# Fitting a minibinder to a TetR family regulator

A surface that mixes charged and greasy side chains poses a chemical problem: a binder must cover the nonpolar parts while replacing the water it strips from the polar ones. This site, on a TetR family transcriptional regulator from Cytophagales, set acidic groups on helices beside a loop bearing proline and isoleucine.

Target sequence: MKKNMDCSLSLPSKSTEERIREAAKRVFLEKGFDGATSRDIAEAASINIALTNYYFRSKEKLFMNIFEEMLQLFFNGMIDIMNHPISLREKIAELINHDFQLMKENPSLSLFVMNEIHRNPDRMASCMGVMKQIHHSMFEEQLQKEVNLGTIREISAIHLMPMIFCNIQFLFIGKAMHMKMWQMTEGQFDEFADKHKNLVIDMITNYLFEFEKA

Starting minibinder: SSSPLEGSSYVRSMRRKVSSMSDDELESYVRSLKEKYGPIAEFGVRHFARRMGDSEDGRRFLRVADEVFS

Modelled complex:
């Protein structure tokens, strides 16, 4: 409506479309593209279903907009850390801490991204840019340099990246099962997860940096 | 925050650092990175300069990178 807010009949700060988009984001994160219905979105937005169906007509366009936003959230911090001018040892810890915090704040994010790429191969194109950025990063160059100097154990990024990210992301993907298996409360899981993050940092840095030179 | 120019905390921190430096200080900073990490520091410097977008500080950072890593 009016941008300057000088009218006595001002609309809410969010349009009906924005409210539907925010609700759709929550529903898509929970249920995926195929599982989301206009009824789910109407309920989450507290808007009648007829109005929701009107705005929901372009489900694919709405989803792709949200998916690209989530993909950027998933990857942008990682790429910045990979290019941060700090030591490789510090960078590994920062990658792990960043991923841990991201997953803690967004526990459904990694499963959402992976499932949608799996179900819809065309979404894979959005990930290819990330791979190019990894290969042209300071992290990639640091890793190769330290391997060549013999200051770390021989390894390539293709192995190191899953070692870093799978150990953290699966912790949250498997949260409900892990809590049931070990009879944890939410608070106990949070304490366990924080300790486990530090164990992952120790495991990877010790594996890479603590070996005998010939 | 939700600014289109807002990046990660690393981008925000680097932007503040570059903004607070004179051109001479910025050159000294970039040379110190090159001394500490070697020529591969260029990847980091140019990445953060790009993340600053078309701004005076981004252009300053790029100019210094060109000077130091040429």
């Amino acid at each position: 409506m009016k941008k300057n807010m000088d009218c006595s009949l001002s609309l809410p700060s969010k349009s009906t479309e924005e409210r539907i988009r925010e609700a759709a984001k929550r529903v898509f994160l929970e249920k995926g593209f195929d599982g989301a219905t206009s009824r789910d979105i109407a309920e989450a937005a507290s808007i009648n279903i007829a109005l929701t169906n009107y705005y929901f007509r372009s489900k694919e366009k709405l989803f792709m907009n949200i998916f690209e936003e989530m993909l950027q959230l998933f990857f942008n911090g990682m790429i910045d850390i990979m290019n941060h001018p700090i030591s490789l040892r510090e960078k590994i810890a920062e990658l792990i801490n960043h991923d841990f915090q991201l997953m803690k704040e967004n526990p459904s994010l990694s499963l959402f991204v992976m499932n949608e790429i799996h179900r819809n191969p065309d979404r894979m194109a959005s990930c290819m840019g990330v791979m190019k950025q990894i290969h042209h990063s300071m992290f990639e160059e640091q890793l190769q340099k330290e391997v060549n100097l013999g200051t770390i154990r021989e390894i390539s990024a293709i192995h190191l990246m899953p070692m870093i990210f799978c150990n953290i992301q699966f912790l949250f993907i498997g949260k409900a099962m892990h809590m049931k298996m070990w009879q944890m409360t939410e608070g106990q899981f949070d304490e366990f997860a924080d300790k486990h993050k530090n164990l992952v940092i120790d495991m990877i840095t010790n594996y890479l940096f603590e070996f005998e030179k010939a | 925050s939700s600014s289109p120019l807002e990046g990660s905390s690393y981008v925000r921190s680097m932007r503040r650092k570059v903004s607070s430096m004179s051109d001479d200080e910025l050159e000294s900073y970039v040379r110190s990175l090159k001394e500490k990490y070697g020529p591969i520091a260029e990847f980091g410097v140019r990445h953060f300069a790009r993340r600053m977008g078309d701004s005076e500080d981004g252009r300053r950072f790029l100019r210094v990178a060109d000077e130091v890593f040429s």

All structures and binding effects were computed, not measured. Each mutant was compared with the reference, the best design up to that point.

In the starting model, binder Ser8, His47 and Arg51 converged on target Asp80. Binder Met14, Leu33 and Tyr37 surrounded target Pro85, while binder Ile40 and Phe43 lay against target Glu141.

## 1. H47N/R51N

Following H47N/R51N, the binder was predicted to bind less tightly. In helix 3, His47 had hydrogen-bonded to target Asp80 and Arg51 had formed a salt bridge with it. The short, neutral asparagines kept neither bond, and the binder shifted, also losing the bond from Ser8. Leaving Asp80 without these partners probably explained the decline.

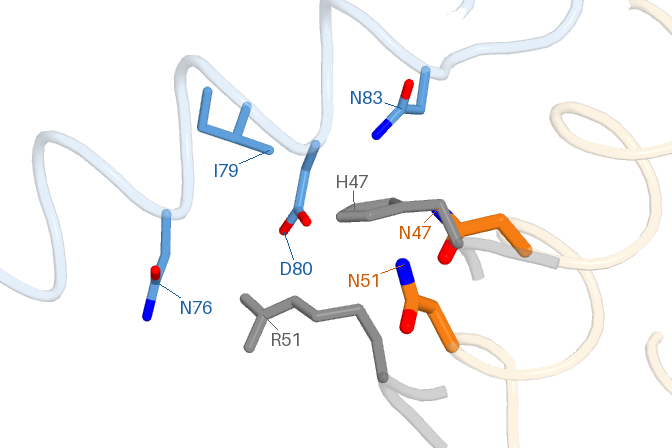
H47N/R51N near target Asp80 and Asn83, with old side chains gray, new ones orange and target residues blue. These views use one predicted model apiece and draw its polar contacts as dashes; the description keeps to bonds found in a majority of the models.

## 2. V11A/F48W

When V11A/F48W was made, modelled binding was worse. Position 11 in helix 1 only grazed target Asp80, before and after. In helix 3, Trp48 kept the phenylalanine's contacts with target Asp80, Asn83 and His84 and added a hydrogen bond to the Asn83 backbone. These contacts did not explain the loss.

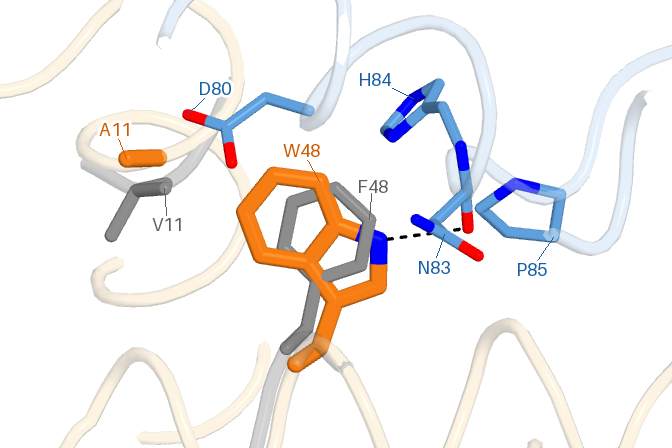
V11A/F48W beside target Asp80, Asn83 and His84.

## 3. S8T/F43K

Here S8T/F43K raised predicted binding, and the mutant became the reference. Loop residue Thr8 kept the hydrogen bond to target Asp80 and added packing against it and Asn76. In helix 3, Phe43 had simply rested on target His136, Ser137, Met138 and Glu141. Lys43 formed a salt bridge with Glu141 and a hydrogen bond to the His136 backbone while still touching Met138. Lysine's nonpolar stem and charged tip plausibly suited this mixed patch, although either change could have contributed.

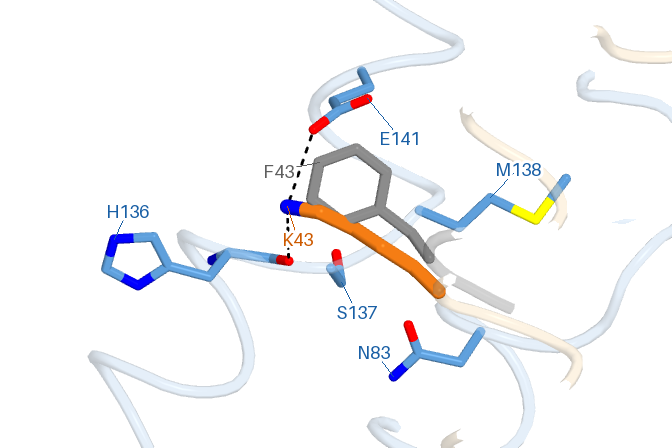
F43K beside target His136, Met138 and Glu141.

## 4. L33M/K43Y

The L33M/K43Y form was predicted to grip far less tightly. Met33 in helix 2 touched target Pro85 as leucine had. Tyr43 covered the patch around target Met138 but lacked lysine's salt bridge and backbone hydrogen bond, a likely source of the loss.

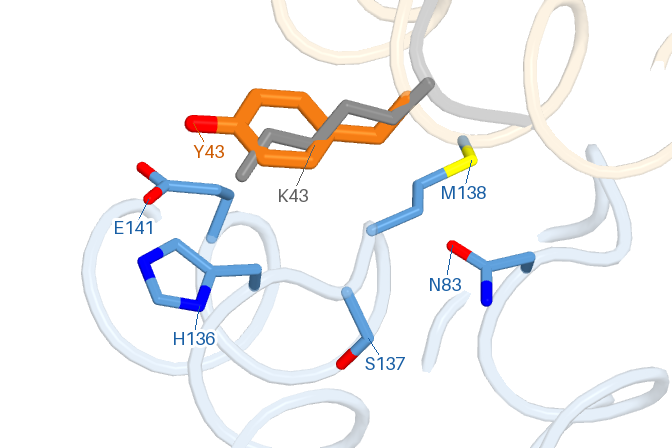
K43Y beside target His136, Ser137, Met138 and Glu141.

## 5. S2P/T8S

The S2P/T8S mutant's computed grip was about as tight as before, so the reference stood. Position 2 made no lasting target contact as either residue. Ser8 gave up threonine's packing but kept the hydrogen bond to target Asp80, suggesting that the extra methyl group mattered little.

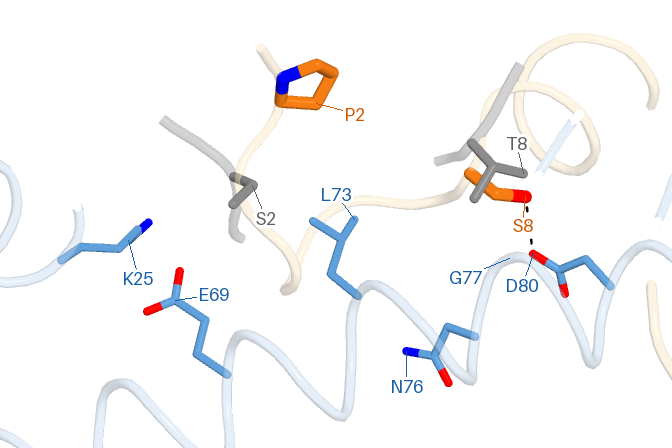
S2P/T8S with target Leu73, Asn76 and Asp80.

## 6. T8N/V11K

Following T8N/V11K, the binder was expected to bind far less tightly. Asn8 lost hold of target Asn76 and Asp80, and Lys11 only brushed Asp80 despite its complementary charge. The binder shifted, pulling its Tyr37 off target Pro85, Ile86 and the Ser87 backbone. A new salt bridge from binder Lys17 to target Glu90 apparently could not compensate.

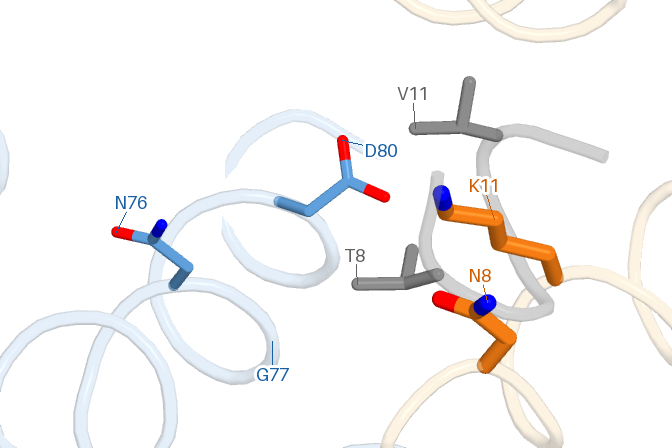
T8N/V11K near target Asn76, Gly77 and Asp80.

## 7. Y37F/R51L

With Y37F/R51L, predicted binding was worse. Phe37 in helix 2 preserved the ring's packing, but the hydrogen bond to the target Ser87 backbone vanished, as did the one from its own backbone to target Lys145. Leu51 could not form a salt bridge with target Asp80. Both changes removed polar contacts, so neither could be blamed alone.

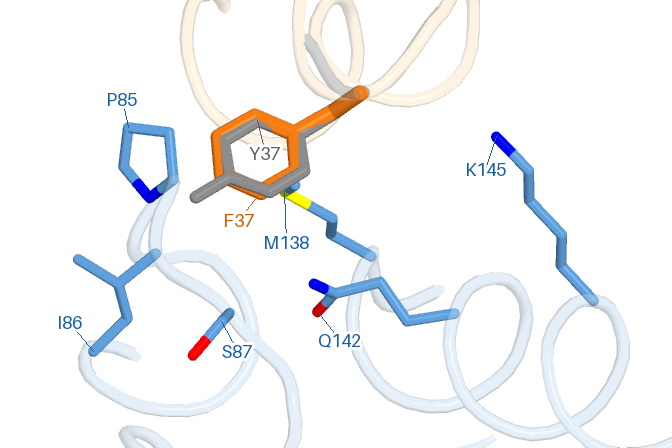
Y37F among target Pro85, Ile86, Ser87 and Lys145.

## 8. S3D/T8S

Here S3D/T8S kept modelled binding roughly steady and was not carried forward. Position 3, in the opening loop, stayed free of the target, and Ser8 again bonded to target Asp80. This second harmless return to serine implied that Lys43 had supplied most of the earlier gain.

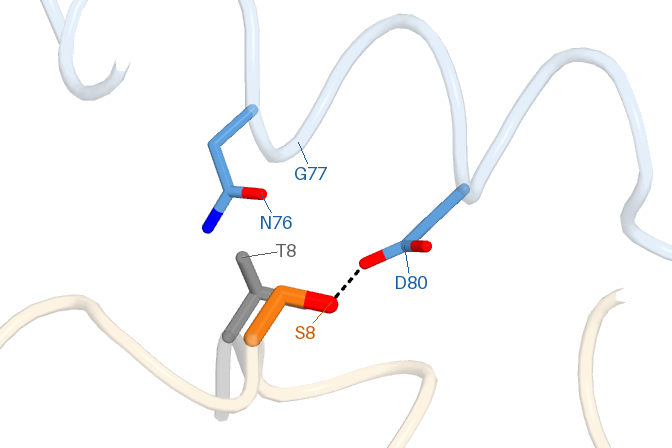
T8S beside target Asn76, Gly77 and Asp80.

## 9. Y10H/Y29D

The Y10H/Y29D form gripped far less tightly in the prediction. His10 in helix 1 still lay against target Ile81 and Glu94 and gained a hydrogen bond to the latter. Asp29 in helix 2 lost a glancing contact with target Pro85. These small differences hardly explained the drop, though replacing a large ring with a charge may have disturbed the binder's own packing.

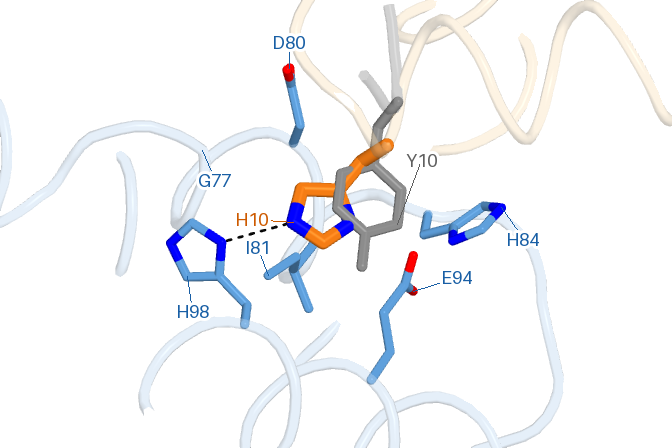
Y10H near target Ile81, His84 and Glu94.

## 10. Y10K/L33H

The Y10K/L33H mutant's predicted grip was far looser. Tyr10 had covered target Ile81 and Glu94, and Leu33 had touched target Pro85. The mutant could not be placed reliably, so its contacts were unknown. More polar side chains may have been poor partners for the isoleucine and proline.

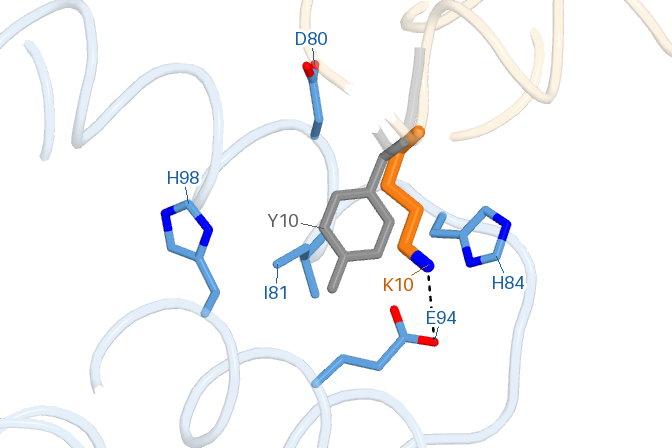
Y10K with target Ile81, His84 and Glu94.

## 11. L33W/F48Y

Following L33W/F48Y, the binder was predicted to bind about as tightly as the reference, which was retained. Trp33 stayed on target Pro85. Tyr48 traded packing against target Asn83 and Pro85 for hydrogen bonds to His84 and the Asp80 backbone. Meanwhile, binder Tyr37 exchanged its bonds to target Ser87 and Lys145 for one to the Pro85 backbone. Gains and losses may have cancelled.

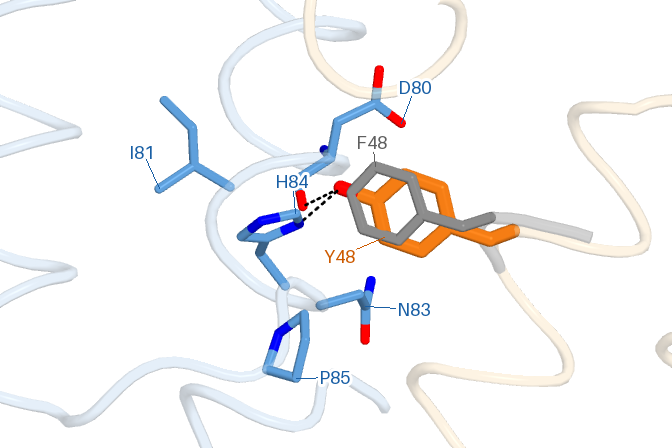
F48Y beside target Asp80, Asn83, His84 and Pro85.

## 12. I40M/G44L

When I40M/G44L was made, computed binding was far worse. Both helix 3 positions touched more of the target: Met40 added Met138 and Lys145, and Leu44 pressed on Asn83, Pro85 and Met138, where glycine had made little contact. However, binder Tyr37 lost its packing with target Ile86 and its bond to Ser87. The added bulk probably spoiled a close fit.

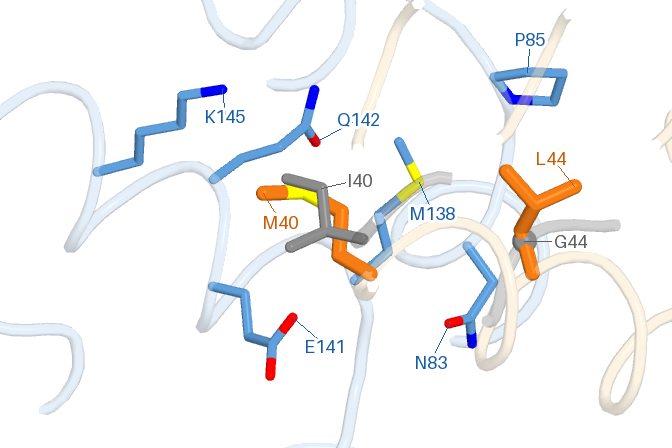
I40M/G44L against target Asn83, Pro85, Met138 and Lys145.

## 13. A41L/K43G

Here A41L/K43G lowered predicted binding sharply, and no trustworthy arrangement of the complex emerged. Glycine had no side chain to replace lysine's bonds to target His136 and Glu141, and it may have loosened helix 3. Leucine might also have crowded the spot where Ala41 had skimmed target Met138.

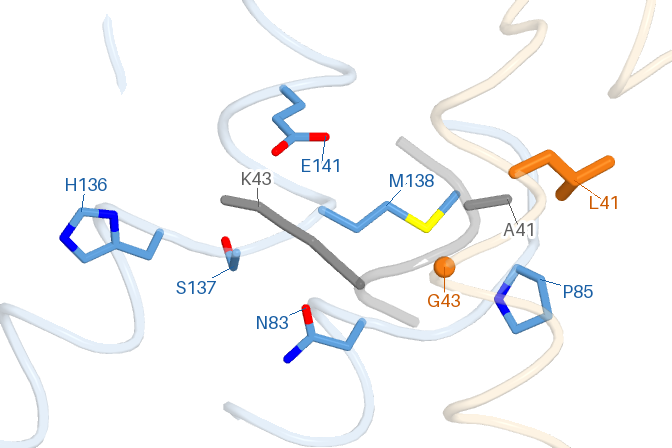
A41L/K43G with target His136, Met138 and Glu141.

## 14. P39D/I40P

The P39D/I40P form was predicted to grip more tightly and became the reference. Pro40 kept isoleucine's contacts with target Glu141 and Gln142 and added Lys145, while binder Lys43 gained contact with target Ser137. Asp39 just grazed Glu141, where Pro39 had made no stable contact. Proline and aspartate both suit a helix's first turn, so the pair may have seated the start of helix 3 better.

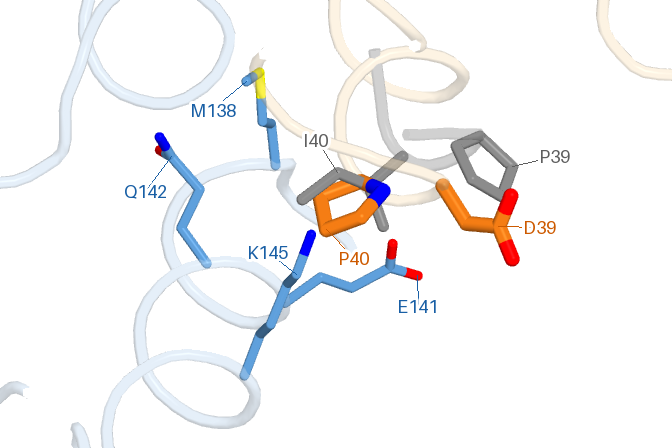
P39D/I40P beside target Glu141, Gln142 and Lys145.

## 15. L33W/F61L

The L33W/F61L mutant's modelled grip was looser than before. Trp33 still met target Pro85, but binder Tyr37 again lost its bonds to target Ser87 and Lys145. Position 61 in helix 4 had no lasting target contact either way. Since Trp33 had been tolerated alongside Tyr48, either that partner had compensated or Leu61 weakened the binder's fold.

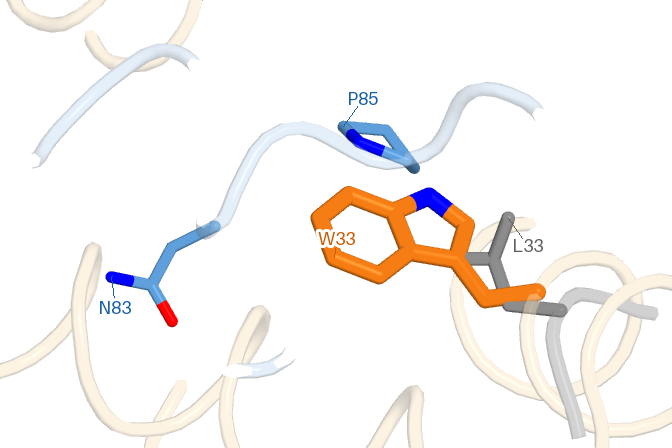
L33W near target Asn83 and Pro85.

## 16. Y37D/A41R

Following Y37D/A41R, the binder was expected to bind far less tightly. Asp37 surrendered tyrosine's packing and hydrogen bonds, only skimming target Gln142 and Lys145. Arg41 reached target Pro85, Ile86 and Met138 and bonded to the Pro85 backbone, but a flexible, charged chain seemed a poor substitute for the ring.

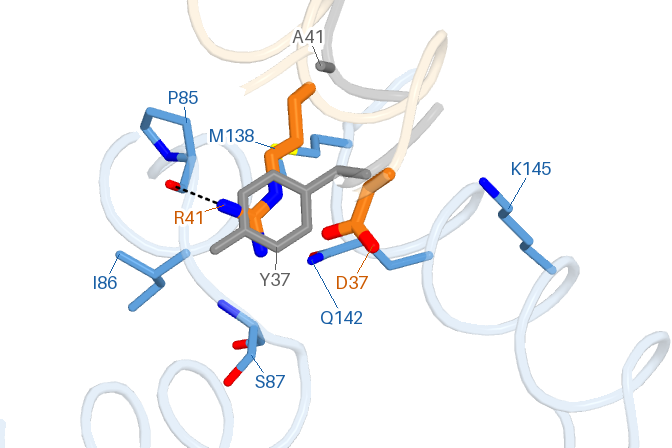
Y37D/A41R among target Pro85, Ile86, Ser87 and Met138.

## 17. Y29Q/K43R

With Y29Q/K43R, predicted binding was far worse. Arg43 kept the salt bridge to target Glu141 but lost lysine's contacts with His136, Ser137 and Met138, and Gln29 lost tyrosine's light touch on target Pro85. The binder shifted, drawing its Tyr37 away from target Pro85 and Ile86. Charge alone may have been insufficient at position 43, although Tyr29 had now been replaced in two large declines.

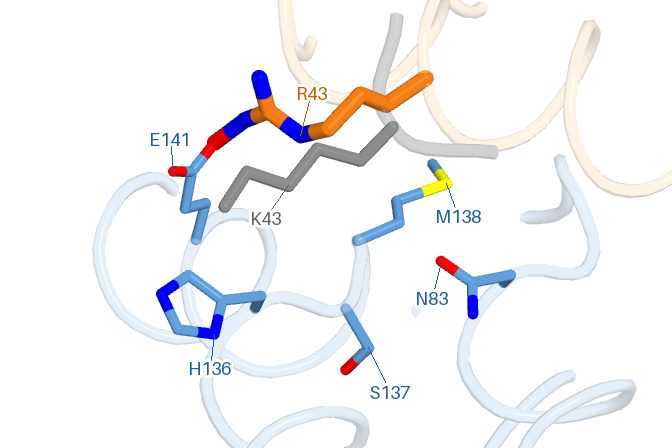
K43R beside target His136, Ser137, Met138 and Glu141.

## What this target wanted

The best design was mutant 14, which carried S8T/P39D/I40P/F43K and was predicted to bind far better than the start, with a confidently modelled interface.

Final sequence: SSSPLEGTSYVRSMRRKVSSMSDDELESYVRSLKEKYGDPAEKGVRHFARRMGDSEDGRRFLRVADEVFS

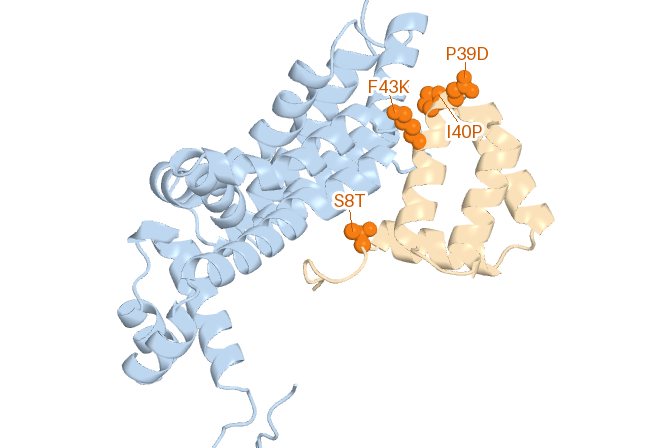
The final complex, with the target pale blue, the binder pale orange and side chains that differ from the start as orange spheres.

The predictions favored polar partners for the target's acids. Target Asp80 was served by serine or threonine at binder position 8, together with His47 and Arg51. Target Glu141 was best matched by binder Lys43, which also reached the His136 backbone, with Asp39 and Pro40 opening the same binder helix.

Along the target stretch from Ile81 to Ser87, the models favored aromatic and nonpolar cover from binder Tyr10, Met14, Leu33 and Phe48, with Tyr37 both packing and hydrogen-bonding. Most changes were seen only in pairs, so the warnings remained tentative: avoid stripping Asp80 of partners, adding bulk at binder positions 41 and 44, replacing Lys43, or exchanging the tyrosines at 10, 29 and 37 for more polar residues. Extra contacts brought no predicted gain when Tyr37 lost its bond to target Ser87.